# Mutating a nanobody against a halobacterial cupin

The target was a cupin domain-containing protein from Halobacteria.

Target sequence: MPHQYTITQIRDLDREEAPKSGTAYGDLTAELGCTEIALRIWFLEPGDEITYHRETEQEELYYVIDGPGQMRIEGEAIEVPEDSVVRVPPESARQVFNDSPEGIHTWLIAGAPKDESEAEYIEL

Starting nanobody, numbered sequentially along the chain: QVKLEESGGGSVQTGGSLRLTCAASGRTSSSVIIGWFRQAPGKEREFVSGIMLESGYTGYADSVKGRFTISRDNAKNTVDLQMNSLKPEDTAIYYCAALVRELRDGRRIKEYYWGQGTQVTVSS

Computed backbone of the complex, before any changes:
Amino acid sequence: MPHQYTITQIRDLDREEAPKSGTAYGDLTAELGCTEIALRIWFLEPGDEITYHRETEQEELYYVIDGPGQMRIEGEAIEVPEDSVVRVPPESARQVFNDSPEGIHTWLIAGAPKDESEAEYIEL
Amino acid sequence: QVKLEESGGGSVQTGGSLRLTCAASGRTSSSVIIGWFRQAPGKEREFVSGIMLESGYTGYADSVKGRFTISRDNAKNTVDLQMNSLKPEDTAIYYCAALVRELRDGRRIKEYYWGQGTQVTVSS
Repeated sequence: MPHQYTITQIRDLDREEAPKSGTAYGDLTAELGCTEIALRIWFLEPGDEITYHRETEQEELYYVIDGPGQMRIEGEAIEVPEDSVVRVPPESARQVFNDSPEGIHTWLIAGAPKDESEAEYIEL
Repeated sequence: QVKLEESGGGSVQTGGSLRLTCAASGRTSSSVIIGWFRQAPGKEREFVSGIMLESGYTGYADSVKGRFTISRDNAKNTVDLQMNSLKPEDTAIYYCAALVRELRDGRRIKEYYWGQGTQVTVSS
């Protein structure tokens, strides 16, 4: 049988809001029909963040498309240059945020396994 | 709840200087961005400058870089905008704004608070 594939353009994605942070994202996992990989594109306006957390199983890759972006990893705030990729193992506490007074940070975030992982939210 | 009061507006000639002050009062939490926006006659309100209070990170619109400086006075709980080398194009109502992240019903949301505005007029 021939293999199937799916193509989508990010500009065509509906934007949703994350339940805890209210930050806008596009759900590429559902749009592409991913079975093993969670994939979302995030649009952080000034003051936006993804909630500080770790995962029980999911290894994550963080790609900043429009940056420089900002992350907190194990309590340390760092600046991530535009066009960089960061690997974060499940047990490391992590967050992305936008403390810049203007400008949007755009992040593509992938994680595997897609299912069988739970977020543990951490107070800062 | 954050209350913002602007002062320091007025009339000056081209090349002159003015210093705007924004006094913030009320409850503030850890992540507050305070900034200045302006609205010229017939134009939409535009970002001028801002500062993230905890980190001290600042930002400026391209049209004011090198001429305007934003700063915070922790003792007075104020944010100042020093405006130098003023041009007729800087004529506008200047608004102080605060972007505050609040917890509401278990969900973190962004709230903007606005001052009433102060007129800056730059004559030829």

All structures and binding effects described here were computed rather than measured.

## Leucine 103 to arginine, arginine 108 to alanine

In the binder's CDR3, Leu103 had no steady partner. Arg108 formed a salt bridge with target Glu49 and a backbone hydrogen bond with target Lys20. With both mutations, predicted affinity increased, making this the best design so far.

Arg103 took over the bridge to target Glu49, while Ala108 kept the backbone bond and rested against target Ser21. Binder Arg101 gained a bridge to target Asp99, though binder Arg107 lost its own to target Glu17. The relocated positive charge may have suited this acidic patch better.

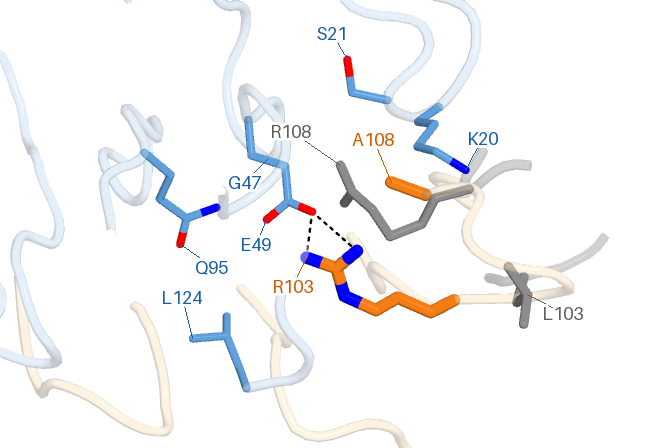
Leucine 103 to arginine and arginine 108 to alanine (old side chains gray, new orange), with target Lys20, Ser21 and Glu49 in blue. These views use one predicted model apiece and draw its polar contacts as dashes; some don't hold up in repeat predictions, and the text doesn't count them.

## Glycine 50 to valine, glycine 59 to glutamate

Both CDR2 glycines only grazed target Pro101. Giving them side chains sent computed binding sharply down, and no reliable pose emerged. The proline may need the space that glycine leaves open.

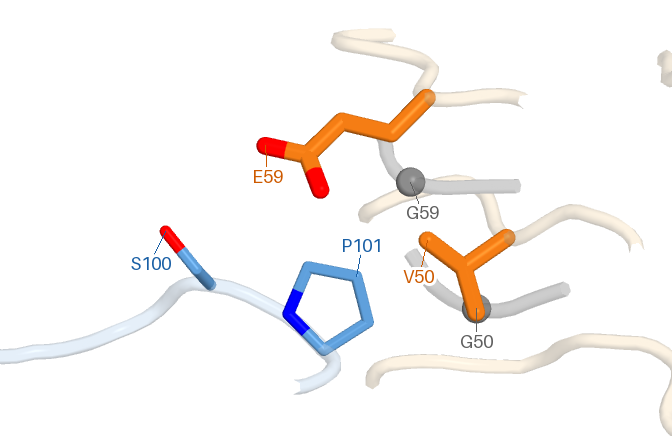
Glycine 50 to valine and glycine 59 to glutamate, beside target Ser100 and Pro101.

## Glycine 50 to tryptophan, arginine 101 to tyrosine

Binder Gly50 lay beside target Pro101. In CDR3, Arg101 bridged target Glu49 and Asp99 and hydrogen-bonded to the backbone of target Gly47. Predicted affinity decreased greatly, leaving no trustworthy complex. Added bulk, lost charge or both could have been responsible.

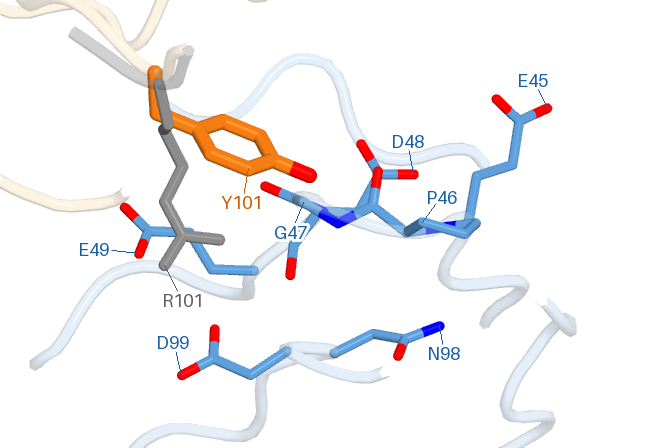
Arginine 101 to tyrosine, overlaid on the earlier pose near target Gly47, Glu49 and Asp99.

## Arginine 103 to serine, glycine 106 to leucine

In CDR3, Arg103 paired with target Glu49, and Gly106 brushed target Lys20. Computed binding went down, and the pose was uncertain. Serine cannot form a salt bridge, although leucine might also have restricted the loop's shape.

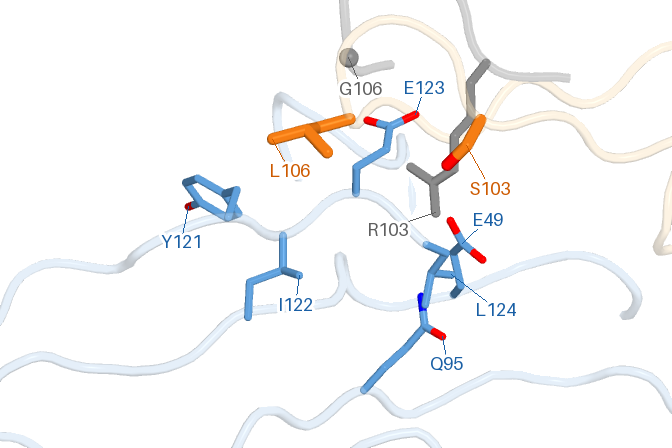
Arginine 103 to serine and glycine 106 to leucine, near target Glu49, Gln95 and Leu124.

## Glycine 50 to serine

This variant changed only binder Gly50, which lightly touched target Pro101. Predicted affinity decreased steeply, and the nanobody could not be placed reliably. Because even serine was enough, the position probably lacks room for a side chain or needs glycine's backbone freedom.

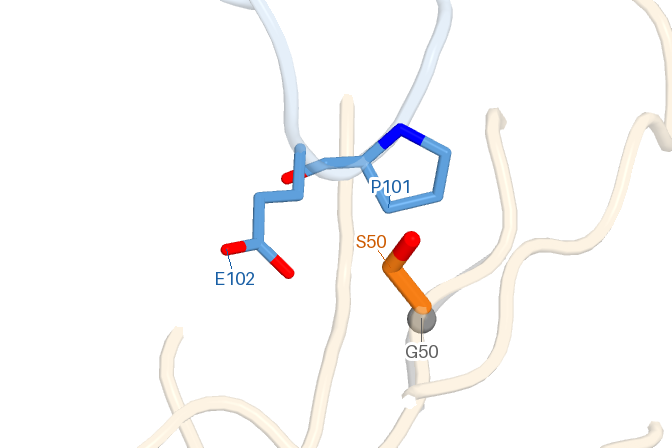
Glycine 50 to serine, overlaid on the earlier pose beside target Pro101 and Glu102.

## Glycine 50 to isoleucine, arginine 103 to phenylalanine

Hydrophobic residues replaced the binder's glycine next to target Pro101 and its arginine paired with target Glu49. Computed binding went far down, without a dependable pose. Changing Gly50 could have sufficed, so the phenylalanine's effect remained unknown.

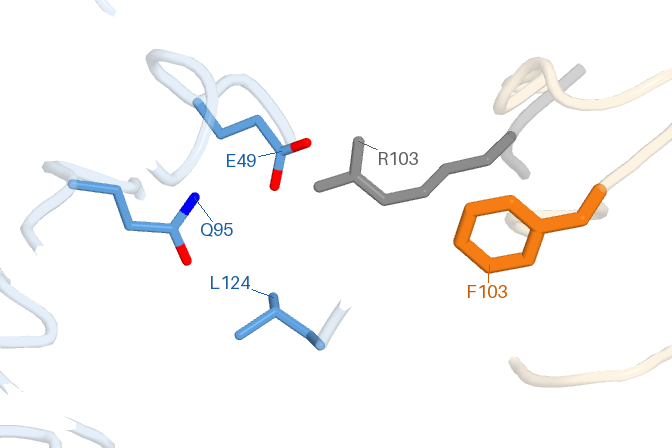
Arginine 103 to phenylalanine, overlaid on the earlier pose near target Glu49, Gln95 and Leu124.

## Threonine 58 to alanine, arginine 101 to serine

Thr58 in CDR2 skimmed target Pro101, whereas binder Arg101 engaged target Gly47, Glu49 and Asp99. A large decrease in predicted affinity followed. There was no convincing pose to inspect, but the arginine had more to lose and seemed the likelier cause.

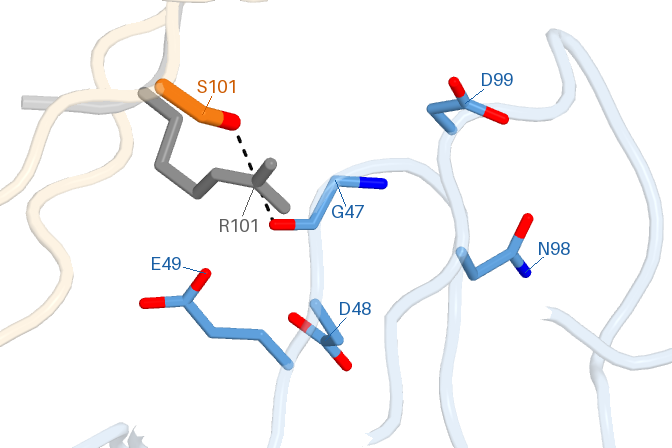
Arginine 101 to serine, with target Gly47, Glu49 and Asp99.

## Glycine 50 to arginine, arginine 103 to proline

Binder Gly50 bordered target Pro101, and binder Arg103 bridged to target Glu49. Computed binding went down heavily, and the complex was poorly defined. A long arginine probably crowded position 50, while proline removed a charge and may have bent CDR3.

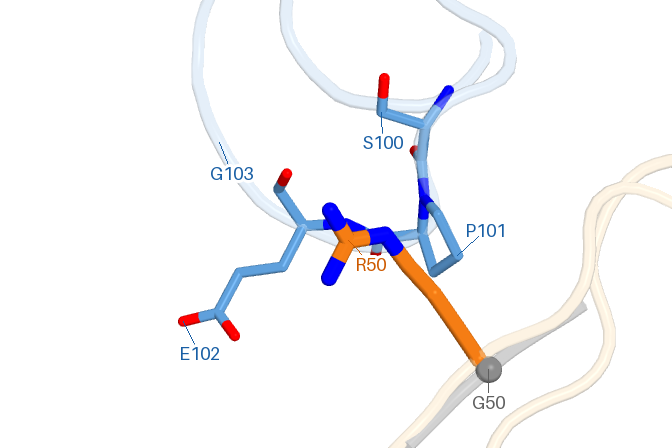
Glycine 50 to arginine, overlaid on the earlier pose beside target Ser100, Pro101 and Glu102.

## Isoleucine 33 to threonine, arginine 101 to glutamate

Ile33 in CDR1 lay against target Asp99 and Pro101, while binder Arg101 paired with target Glu49 and Asp99. Predicted affinity decreased sharply, with no credible pose. A glutamate between two acids would likely be repelled, and threonine may have weakened the packing.

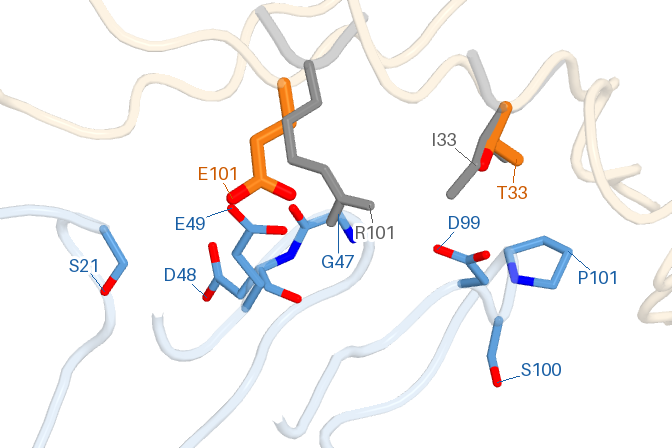
Isoleucine 33 to threonine and arginine 101 to glutamate, overlaid on the earlier pose near target Glu49, Asp99 and Pro101.

## Arginine 107 to asparagine, alanine 108 to glutamine

In CDR3, Arg107 made glancing contact with target Pro19 and Lys20, while Ala108 bonded to that lysine's backbone and touched target Ser21. Computed binding was essentially unchanged, and the mutations were not kept.

Asn107 stayed peripheral, and Gln108 retained alanine's contacts while also reaching target Glu49. A bond between backbones needs no particular side chain, which may explain the tolerance.

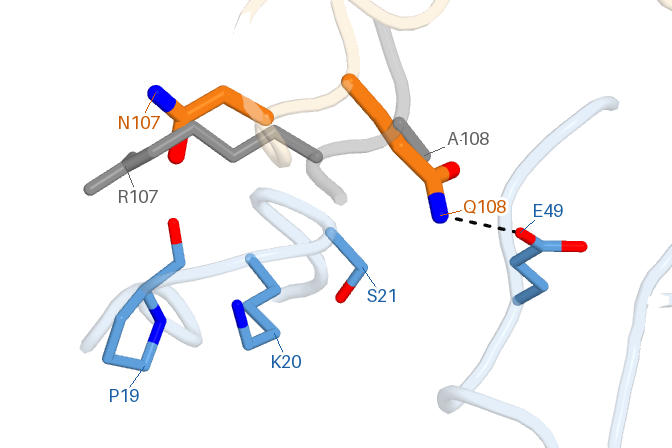
Arginine 107 to asparagine and alanine 108 to glutamine, with target Pro19, Lys20, Ser21 and Glu49.

## Tyrosine 57 to arginine

Tyr57 in CDR2 rested on target Ser100 and Pro101. With arginine there, predicted affinity increased greatly, and the variant became the best design so far.

The pose shifted, and Arg57 met target Asp99 through a salt bridge and a hydrogen bond to its backbone. Binder Met52 picked up target Ser100 and Pro101, although some packing was lost elsewhere. A positive side chain apparently complemented this acidic surface better than an aromatic ring.

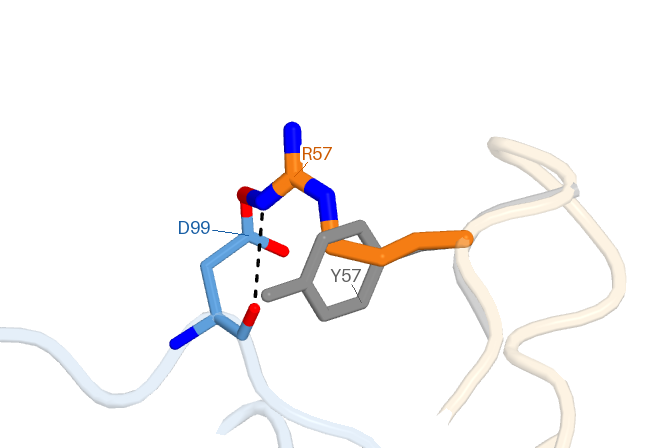
Tyrosine 57 to arginine beside target Asp99, with the old binder overlaid on the new pose.

## Methionine 52 to glycine, serine 55 to leucine

In CDR2, Met52 covered target Asp99, Ser100 and Pro101, while Ser55 had no lasting contact. Computed binding went up strongly, and both mutations were carried forward.

The pose moved again. Leu55 settled onto target Gln70, Ala77, Ile78 and Phe97, a largely hydrophobic strand surface, while Gly52 scarcely touched the target. Binder Val32 and Ile33 reached target Asp99, and binder Arg57 now paired with target Glu79. Removing methionine may have let leucine approach its patch, but neither mutation was tested alone.

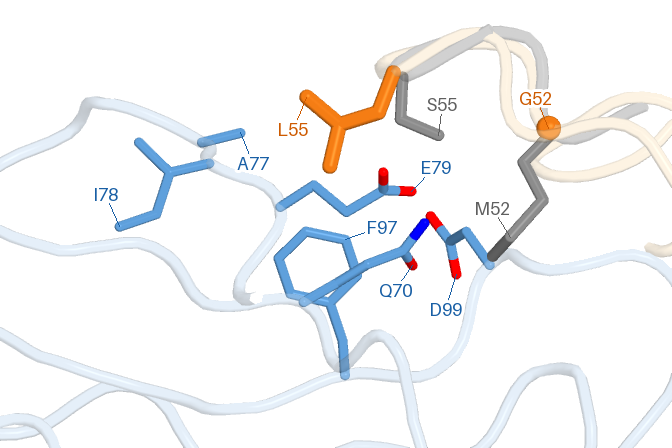
Methionine 52 to glycine and serine 55 to leucine near target Ala77, Ile78, Phe97 and Asp99, with the old binder overlaid on the new pose.

## Glycine 52 to glutamate, arginine 107 to leucine

Both binder residues made only faint contacts, Gly52 with target Asp99 and Pro101, and Arg107 with target Pro19 and Lys20. Predicted affinity decreased steeply, and the placement became unreliable. Position 107 had tolerated change before, so crowding or repulsion between the glutamate and target Asp99 seemed the likelier explanation.

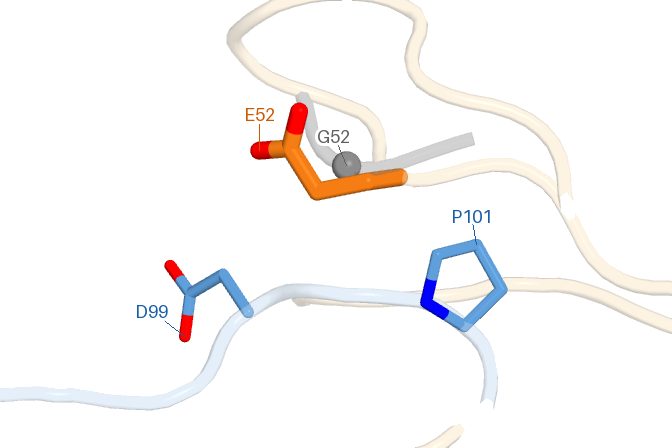
Glycine 52 to glutamate, beside target Asp99 and Pro101.

## Glutamate 54 to arginine, alanine 108 to leucine

Glu54 in CDR2 bridged to target Arg72 and touched target Ala77, but sat near the like charge of target Asp99. Binder Ala108 contacted target Lys20 and Ser21. The pair of mutations brought computed binding down.

Arg54 bridged to target Glu49 and Asp99 but approached target Arg72, trading one repulsion for another. Binder Arg103 lost its bridge to target Glu49, and Leu108 lacked the backbone bond to target Lys20. These losses may have outweighed the new pairings.

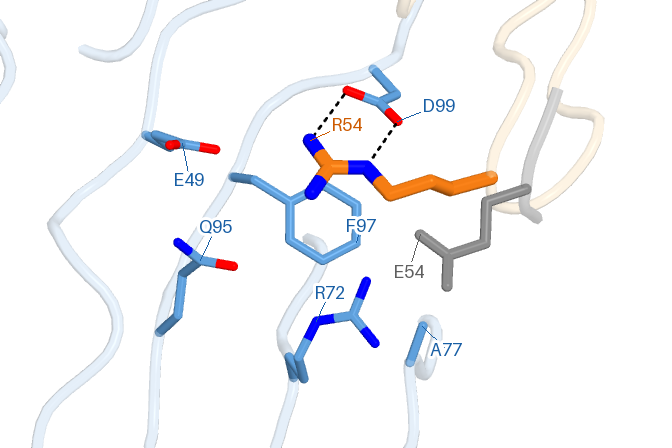
Glutamate 54 to arginine, among target Glu49, Arg72, Phe97 and Asp99.

## Glycine 52 to methionine, arginine 103 to leucine

These mutations restored two starting residues, replacing the binder's glycine near target Asp99 and Pro101 and its arginine paired with target Glu49. Predicted affinity decreased greatly, with no well-defined pose. Both residues had been accommodated originally, so methionine perhaps no longer fitted the shifted interface, and losing the salt bridge may have added to the cost.

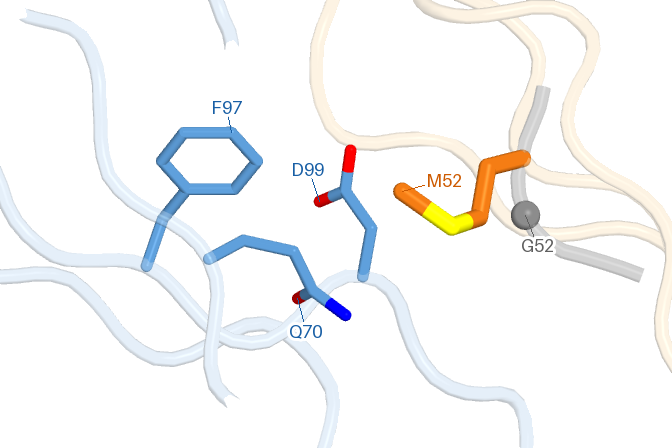
Glycine 52 to methionine, near target Gln70, Phe97 and Asp99.

## Leucine 55 to tyrosine, alanine 108 to glutamine

Binder Leu55 nestled against target Gln70, Ala77, Ile78 and Phe97, and binder Ala108 met target Lys20 and Ser21. Computed binding went down by a wide margin.

Tyr55 retained only target Ala77 and Phe97, Gln108 kept just the backbone bond, and binder Arg101 lost its bridge to target Asp99. Since Gln108 had been tolerated earlier, the larger, more polar tyrosine was probably the poor fit.

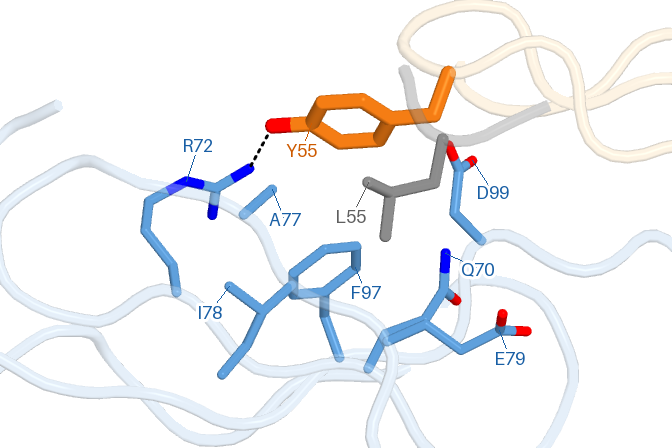
Leucine 55 to tyrosine, with target Gln70, Ala77, Ile78 and Phe97.

## The final design and the target's preferences

The best design overall combined methionine 52 to glycine, serine 55 to leucine, tyrosine 57 to arginine, leucine 103 to arginine and arginine 108 to alanine. Its predicted affinity was far above the start's, and its interface was modelled with confidence.

Final sequence: QVKLEESGGGSVQTGGSLRLTCAASGRTSSSVIIGWFRQAPGKEREFVSGIGLELGRTGYADSVKGRFTISRDNAKNTVDLQMNSLKPEDTAIYYCAALVRERRDGRAIKEYYWGQGTQVTVSS

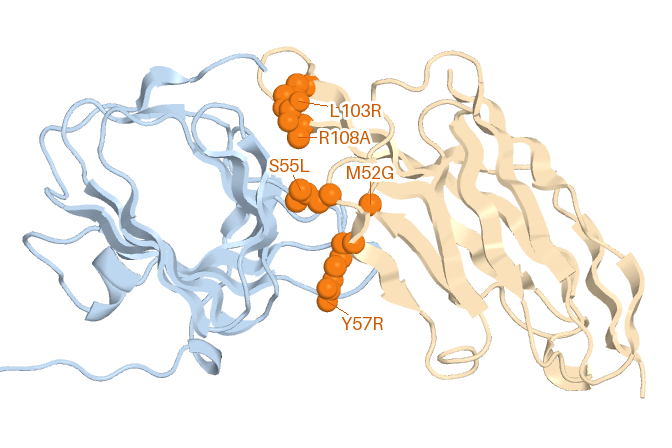
The final complex, with the target pale blue, the binder pale orange and the mutated side chains as orange spheres.

The predictions favored positive side chains facing the target's acids: binder Arg101 at target Glu49 and Asp99, Arg103 at target Glu49, Arg57 at target Glu79 and Lys110 at target Asp48. Binder Glu54 supplied the opposite charge for target Arg72.

They also favored leucine at binder position 55 for the hydrophobic strand patch. Around target Pro101, binder Ile33 and Phe47 provided nonpolar packing, while Gly50 and Gly52 apparently left room. Binder Ala108 sufficed for the backbone bond to target Lys20.

The clearest thing to avoid was a side chain at binder position 50. Paired mutations also argued, less directly, against refilling position 52, reversing the charge at 54, placing tyrosine at 55, or giving up the binder's Arg101 or Arg103.